# Design review: an antibody Fv against the Actinomycetospora LytR cell envelope-related transcriptional attenuator

Target sequence, possibly a single domain: MGPPMGPSIAPGAADAGPPAVTSAVTVRVYNNSTIIGLADRAADELRRRGWNVVEVGNYPYGVIPVSTVYFRVGTEEEHAARVLAEQFGVRAMPRFEGIRDASPGLILIATRDWGAGTG

Starting Fv, numbered sequentially along each chain: VH: QVQLVQSGGEVKKPGASVKVSCKASGYNSTLYGLSWVRQAPGQGLEWMGWINADLGQTKYAQKVQGRVSMTIDTHTSTANMELRSLRSDDTAVYYCAKHKPSLKSLTDWDALGVWGQGTTVTVSS VL: DVVMTQSPLSLPVTLGQPASISCRSSQSFLDSNGNSLLSWFQQRPGQSPRRLIYKVSKRASGVPDRFSGSGSGTDFTLKISRVEAEDVGVYYCMQHNIELVTFGGGTKVEIK

Backbone model:
């Protein structure tokens, strides 16, 4: 005897939880290395996890020690950055002065360590 | 609009040091990336190095490595370049130049969008 | 080491005529999209350099549309569609990555 069919089709596993964090923010991904294609590969990995990557480019001004996702303090980006950082094993930090006024959204600056410490 | 205003010209003897300052002012004057570029009389542009104030990092061109120091004081928006052990072939106009930040995207964060007026350094006996 | 070679070194031009300046790099510096981080600068007599073009083909703010850039890989061109008297000066290409900034040797544009 299968489960009863009420007056309508049995409900699927409807998710009534909060909206997915990956759809709440945009992400821009930048290459801080001499490895050609690093930011494109990082962006593809993020997209496979549902992140909305809207820009890929280079950050050529200095060497960030480890791959880092930057967020605006006191915004929805703060939680989103922590989720992203956990998924990919990267650092989450507030925006530094040189990028403070960039457009809203997470800023992932990928370095030579991208992919070495996924966790 | 950001402006970069440099210190005045200097005459130095060989073996001395020179410090050239570069002060940013105006709207959006935060110094987070700055290059120093020099131009000997009748010659082209020669990159000397850059400094990233946010990261506290410098990179110097090989020709001046060991003789040059670059700093930024972010509170005063003032950069300094010091060149030591001067030689006559260090006679040049010295420029500071910063990238122009984008309000929309870091991909428009290209190098050397704003230049100082230049500082003439003359090294002679 | 990266070497940026410009040609010609000197370019006498007639007012109102087009001009073209070439820049060749011994290596390419590509961003993640395959685009070079290549810029063009103008230095008028007695003045500081001024950025004209960045990312190969994008005009900087306030630069007249008679200036255009093109190219890919190691070969790049700056064009002036109709030369004006104010275009006299030296033009430099520049390429950079996180390690190096390299200028070309310059092209002096003069009115015939």
């Amino acid at each position: 005897m299968g489960p009863p069919m009420g007056p309508s089709i049995a409900p699927g596993a409807a998710d009534a939880g909060p909206p997915a964090v990956t759809s709440a923010v945009t992400v821009r991904v930048y290459n801080n290395s001499t490895i050609i294609g690093l930011a494109d590969r990082a962006a593809d990995e993020l997209r496979r996890r549902g992140w909305n990557v809207v820009e890929v480019g280079n950050y050529p001004y200095g060497v960030i020690p480890v791959s880092t996702v930057y967020f605006r303090v006191g915004t929805e980006e703060e939680h989103a950055a922590r989720v992203l950082a956990e998924q990919f094993g990267v650092r989450a930090m507030p925006r530094f002065e040189g990028i403070r006024d960039a457009s809203p959204g997470l800023i992932l600056i990928a370095t030579r360590d991208w992919g070495a410490g996924t966790g | 609009q950001v402006q970069l205003v440099q210190s005045g010209g200097e005459v130095k003897k060989p073996g001395a040091s020179v410090k050239v300052s570069c002060k940013a002012s105006g709207y959006n004057s935060t110094l987070y990336g700055l290059s120093w570029v020099r131009q000997a009389p009748g010659q082209g542009l020669e990159w000397m190095g850059w400094i990233n104030a946010d990261l506290g990092q410098t990179k110097y061109a090989q020709k001046v490595q060991g003789r040059v120091s670059m700093t930024i004081d972010t509170h005063t928006s003032t950069a300094n370049m010091e060149l030591r052990s001067l030689r006559s072939d260090d006679t040049a106009v010295y420029y500071c130049a910063k990238h122009k930040p984008s309000l929309k995207s870091l991909t428009d964060w290209d190098a050397l969008g704003v230049w100082g007026q230049g500082t003439t350094v003359t090294v002679s006996s | 080491d990266v070497v940026m070679t410009q040609s010609p070194l000197s370019l006498p031009v007639t007012l109102g005529q087009p001009a073209s300046i070439s820049c060749r790099s011994s290596q390419s510096f590509l961003d993640s999209n395959g685009n070079s981080l290549l810029s063009w600068f103008q230095q008028r007599p007695g003045q500081s350099p001024r950025r004209l073009i960045y990312k190969v083909s994008k005009r900087a703010s306030g630069v007249p549309d008679r200036f255009s850039g093109s190219g890919s890989g190691t070969d790049f061109t700056l064009k002036i569609s109709r030369v004006e008297a104010e275009d006299v000066g030296v033009y430099y290409c520049m390429q950079h990555n996180i390690e190096l900034v390299t200028f070309g040797g310059g092209t002096k544009v003069e009115i015939k």

All structures and binding effects described here are predicted by computation; none is measured in a laboratory.

## Heavy-chain D54L

Leucine replaces an aspartate in CDR-H2, whose contacts are unknown because the starting Fv cannot be placed reliably on the target. The change is expected to reduce affinity and is dropped. The variant's placement is also uncertain, so no contact explains the result.

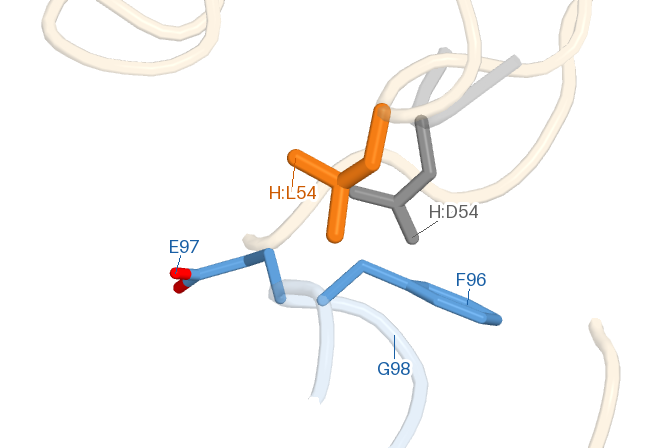
Heavy-chain D54L near target F96, E97 and G98, with the old side chain gray, the new one orange and target residues blue. In every panel, a dashed line is a polar contact in that particular model; the text counts only contacts that most of the models share.

## Heavy-chain H99D and light-chain N33D

Aspartates enter CDR-H3 and CDR-L1, again with no dependable earlier contacts. Predicted binding is about the same, and the starting design remains the incumbent. Heavy-chain D99 hydrogen-bonds to and rests against target Y61, while light-chain D33 finds no lasting partner.

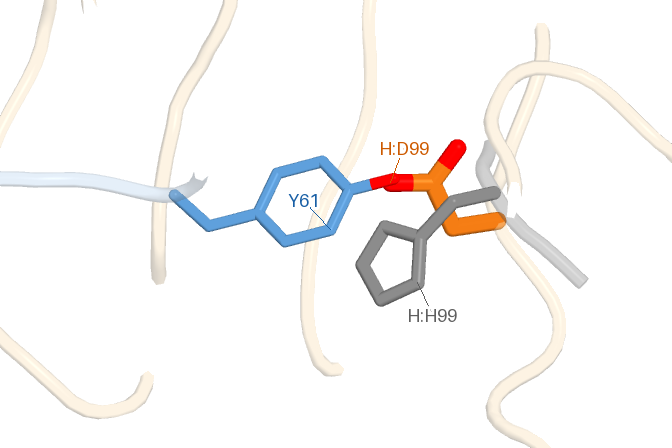
Heavy-chain H99D beside target Y61.

## Heavy-chain S102G

A CDR-H3 serine with undetermined contacts becomes glycine. This variant comes out ahead in the prediction and becomes the incumbent. G102 makes no consistent contact with the target, so the benefit may be indirect: glycine allows backbone conformations that could help the loop settle.

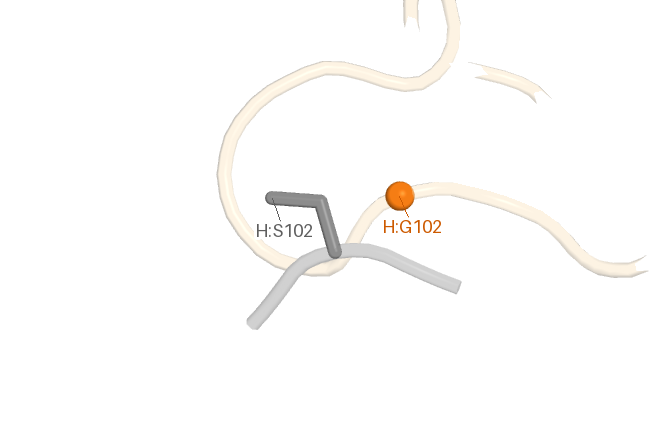
Heavy-chain S102G, with no target residue near enough to show.

## Heavy-chain D54A/S105Y and light-chain S32Y

In the incumbent, heavy-chain D54 lies against target F96 and E97 and hydrogen-bonds to the E97 and G98 backbone. Heavy-chain S105 bonds to target E55, and light-chain S32 to the target G57 backbone. Together the changes are predicted to weaken binding greatly, and are discarded. No reliable binding mode remains. Lost hydrogen bonds or crowding by the tyrosines could be responsible, but no single change can be blamed.

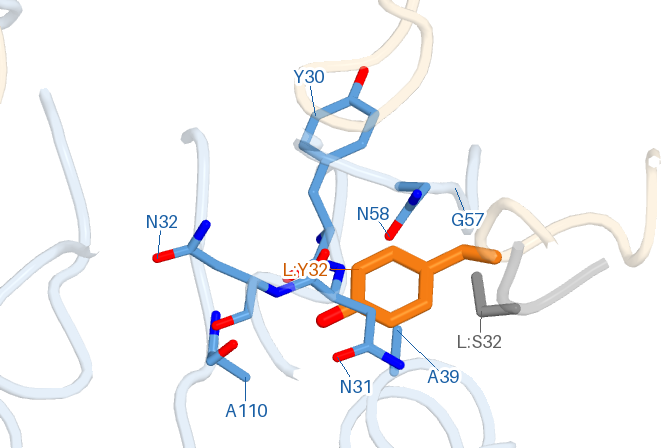
Light-chain S32Y overlaid on the earlier pose, near target N31, N32, G57 and N58.

## Heavy-chain Y32H

Histidine replaces a CDR-H1 tyrosine that leans on target E97 and G98. Expected affinity hardly moves, so the incumbent stays. Histidine covers the same residues, suggesting that either ring serves.

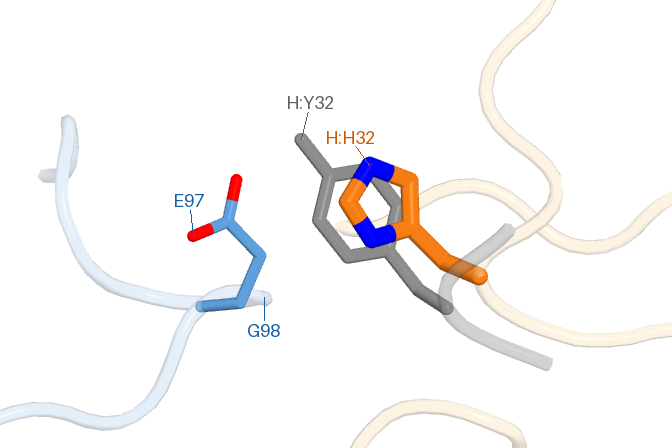
Heavy-chain Y32H beside target E97 and G98.

## Heavy-chain G33I

The neighbouring glycine, which has no stable target contact, becomes isoleucine. The change is expected to enhance affinity and is kept. I33 meets target Y61, probably filling space beside the ring with hydrophobic surface. Elsewhere, heavy-chain T107 gains contact with target Y30, E55 and G57, while some contacts with target E97 and V63 lapse.

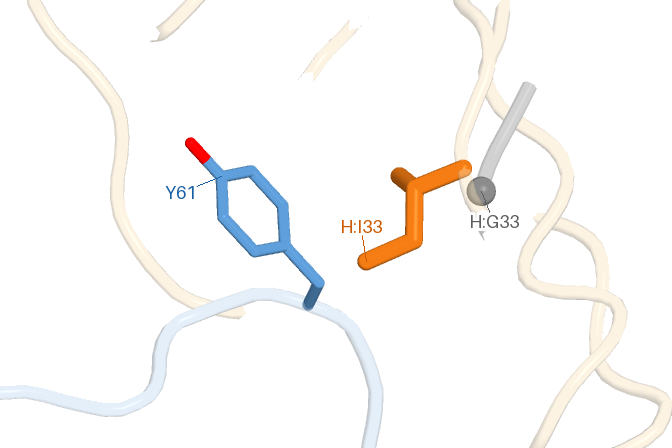
Heavy-chain G33I beside target Y61.

## Light-chain D31S

This CDR-L1 aspartate only grazes target N58. With serine, the prediction is level, and the change is left out. S31 hydrogen-bonds to N58, but such a bond may do little more than replace one to water.

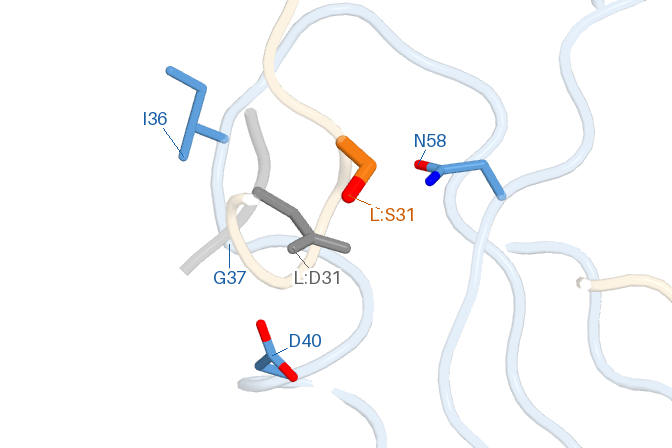
Light-chain D31S near target I36, G37, D40 and N58.

## Heavy-chain N52Y

N52 in CDR-H2 hydrogen-bonds to target Y59 and the Y61 backbone. The tyrosine variant comes out behind in the prediction and is set aside. Its ring contacts target Y61 and G62 but makes neither bond, and CDR-H3 loses backbone hydrogen bonds to target R28, Y30 and S103. A small polar side chain apparently suits this site better than extra bulk.

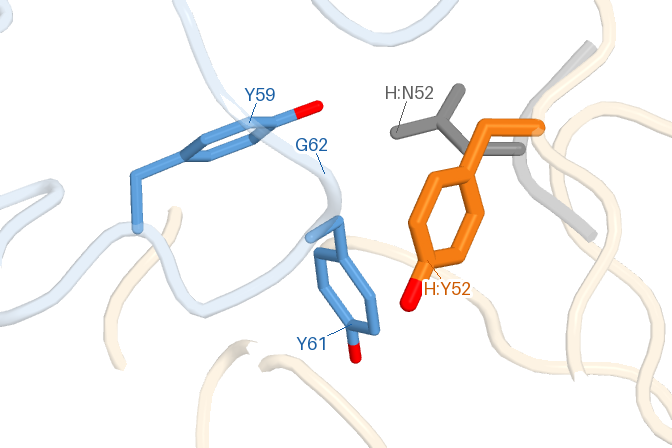
Heavy-chain N52Y near target Y59, Y61 and G62.

## Heavy-chain Y32H/T107S

Y32 sits against target E97 and G98; T107 in CDR-H3 contacts target Y30, E55 and G57 and hydrogen-bonds to E55. The pair is predicted to strengthen binding, and both changes carry forward. H32 keeps its partners, whereas S107 only brushes its own. Heavy-chain L55 now reaches target Y59, and light-chain D31 bonds to target N58. Since Y32H alone is neutral in an earlier background, T107S or the combination may let neighbouring loops seat better.

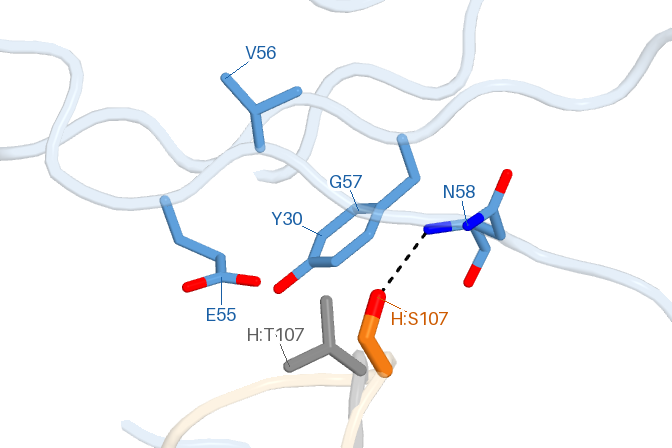
Heavy-chain T107S near target Y30, E55 and G57.

## Heavy-chain D54S

D54 now touches target F96 and hydrogen-bonds to the G98 backbone. Serine is expected to reduce affinity, so aspartate stays. S54 keeps the bond but cedes F96 to heavy-chain L55, which leaves target Y59; heavy-chain H32 also loses target G98. Aspartate's size and charge may hold this region in register, consistent with leucine's earlier result.

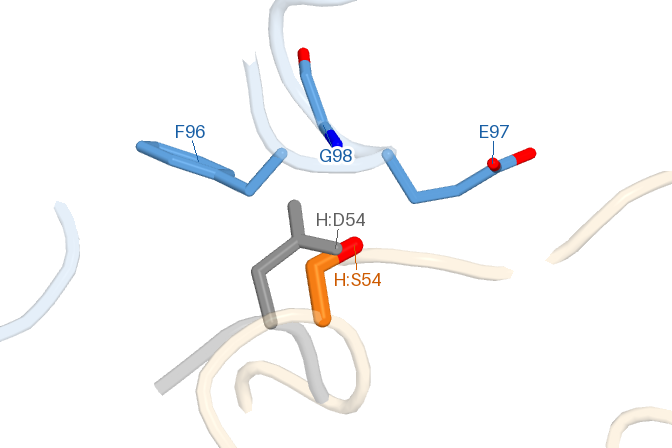
Heavy-chain D54S near target F96, E97 and G98.

## Light-chain H96Q

Glutamine replaces a CDR-L3 histidine resting on target Y61. Predicted affinity is essentially unchanged, and the incumbent stands. Q96 only skims target P60 and Y61, suggesting that this histidine's packing contributes little.

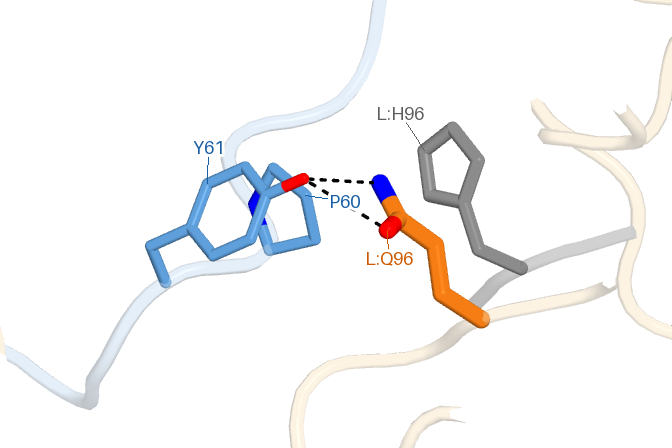
Light-chain H96Q beside target P60 and Y61.

## Heavy-chain H99D/S107L/D110G

In CDR-H3, H99 contacts and hydrogen-bonds to target Y61, S107 lightly touches target Y30, E55 and G57, and D110 has no persistent partner. The variant comes out far ahead in the prediction and becomes the incumbent.

D99 preserves both Y61 interactions, L107 meets target I99, and the G110 backbone hydrogen-bonds to Y61. Heavy-chain N52, L106 and W109 add packing against target Y61, A102 and Y30 respectively, although hydrogen bonds to target Y30 and N58 are lost. A more pliable, more hydrophobic loop plausibly fits better, but the contributions cannot be separated.

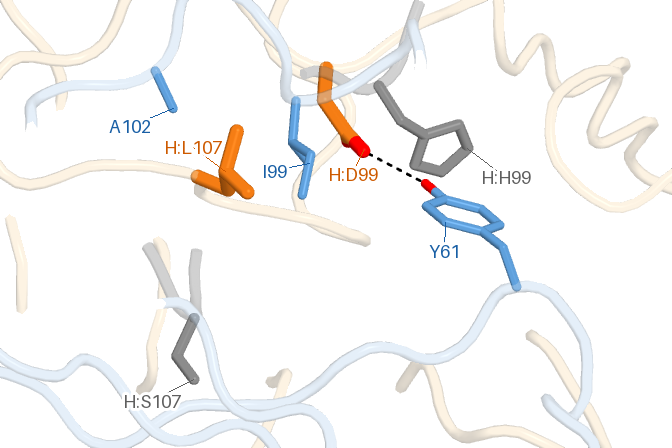
Heavy-chain S107L and H99D near target Y61, I99 and A102, with the old binder overlaid on the new pose.

## Heavy-chain W50V/L107N

W50 in CDR-H2 covers target Y61 and G62, while L107 contacts target I99. Replacing both is predicted to weaken binding, and neither change is kept. V50 reaches only Y61, and N107 trades I99 for hydrogen bonds to the target V56 and N58 backbone. The new bonds seemingly fail to repay the lost hydrophobic contact, though either change could dominate.

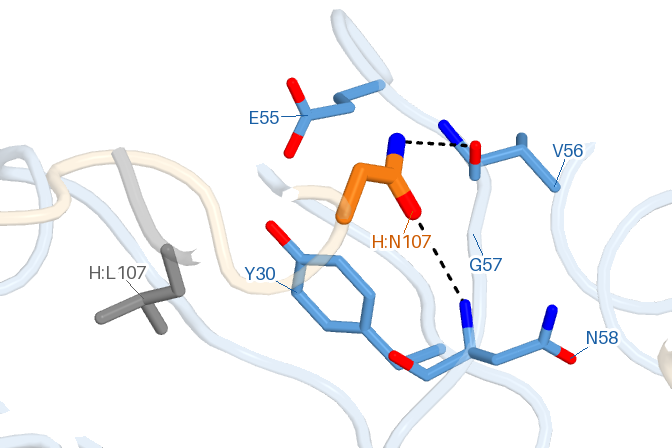
Heavy-chain L107N near target Y30, V56 and N58, with the old binder overlaid on the new pose.

## Light-chain E99D

A CDR-L3 glutamate lying against target T34 is shortened to aspartate. The prediction shows little difference, so glutamate remains. D99 scarcely reaches T34, which suggests that the contact is dispensable.

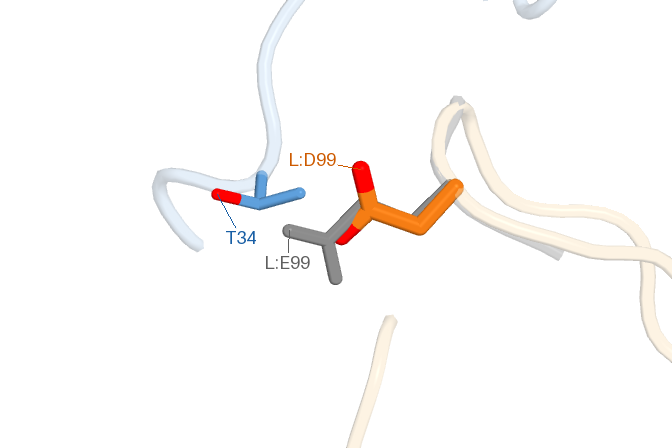
Light-chain E99D beside target T34.

## Heavy-chain D99G and light-chain D31S/I98Q

Heavy-chain D99 touches and hydrogen-bonds to target Y61. Light-chain D31 bonds to target N31 near the like-charged target D40, and light-chain I98 in CDR-L3 nestles among target N32, S33, P60, G62 and V63. The combination comes out behind in the prediction and is dropped.

G99 leaves Y61, and Q98 retains only a glancing contact with P60. S31 contacts target G57 and bonds to N58, and light-chain H96 and N97 also gain hydrogen bonds. Because D31S alone is neutral earlier, the other changes are the likelier causes.

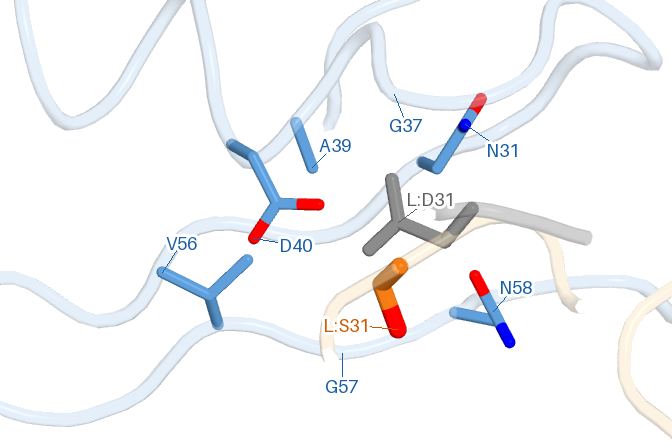
Light-chain D31S near target N31, D40, G57 and N58.

## The resulting design and what the predictions favor

The best design overall: VH: QVQLVQSGGEVKKPGASVKVSCKASGYNSTLHILSWVRQAPGQGLEWMGWINADLGQTKYAQKVQGRVSMTIDTHTSTANMELRSLRSDDTAVYYCAKDKPGLKSLLDWGALGVWGQGTTVTVSS VL: DVVMTQSPLSLPVTLGQPASISCRSSQSFLDSNGNSLLSWFQQRPGQSPRRLIYKVSKRASGVPDRFSGSGSGTDFTLKISRVEAEDVGVYYCMQHNIELVTFGGGTKVEIK

It carries heavy-chain Y32H/G33I/H99D/S102G/T107L/D110G with the original light chain. It is predicted to bind far more strongly than the start, through a confidently modelled interface.

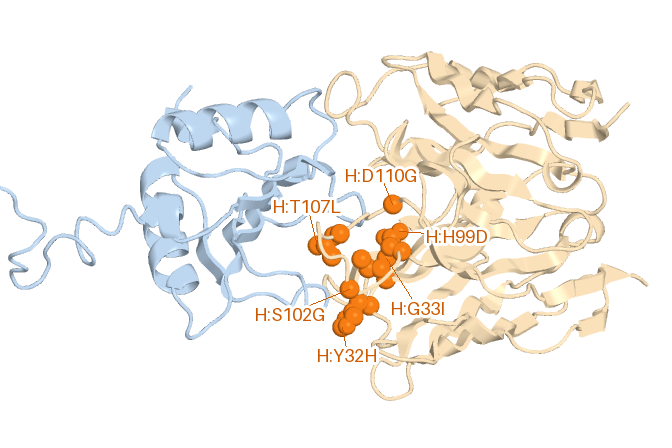
The final complex, with the target pale blue, the binder pale orange and side chains that differ from the start as orange spheres.

The predictions favor enclosing target Y61: hydrophobic side chains at heavy-chain I33, W50 and W109, compact hydrogen-bonding ones at N52 and D99, and a backbone bond from G110. Beside target F96 to G98, they prefer aspartate at heavy-chain 54 and accept tyrosine or histidine at 32.

In CDR-H3, they favor glycine at 102, and the best model sets heavy-chain L106, L107 and W109 against the patch formed by target Y30, I99, A102 and I107. Light-chain I98 supplies nonpolar packing around target P60, while light-chain S32 and N35 hydrogen-bond to target D40 and light-chain K55 forms a salt bridge with target E55. Support for heavy-chain 33, 52, 54 and 102 comes from single changes; the other preferences rest on combined changes or modelled contacts.

The predictions discourage tyrosine at heavy-chain 52, replacing heavy-chain D54, and combinations that put bulky rings at hydrogen-bonding serines or surrender hydrophobic packing for extra hydrogen bonds.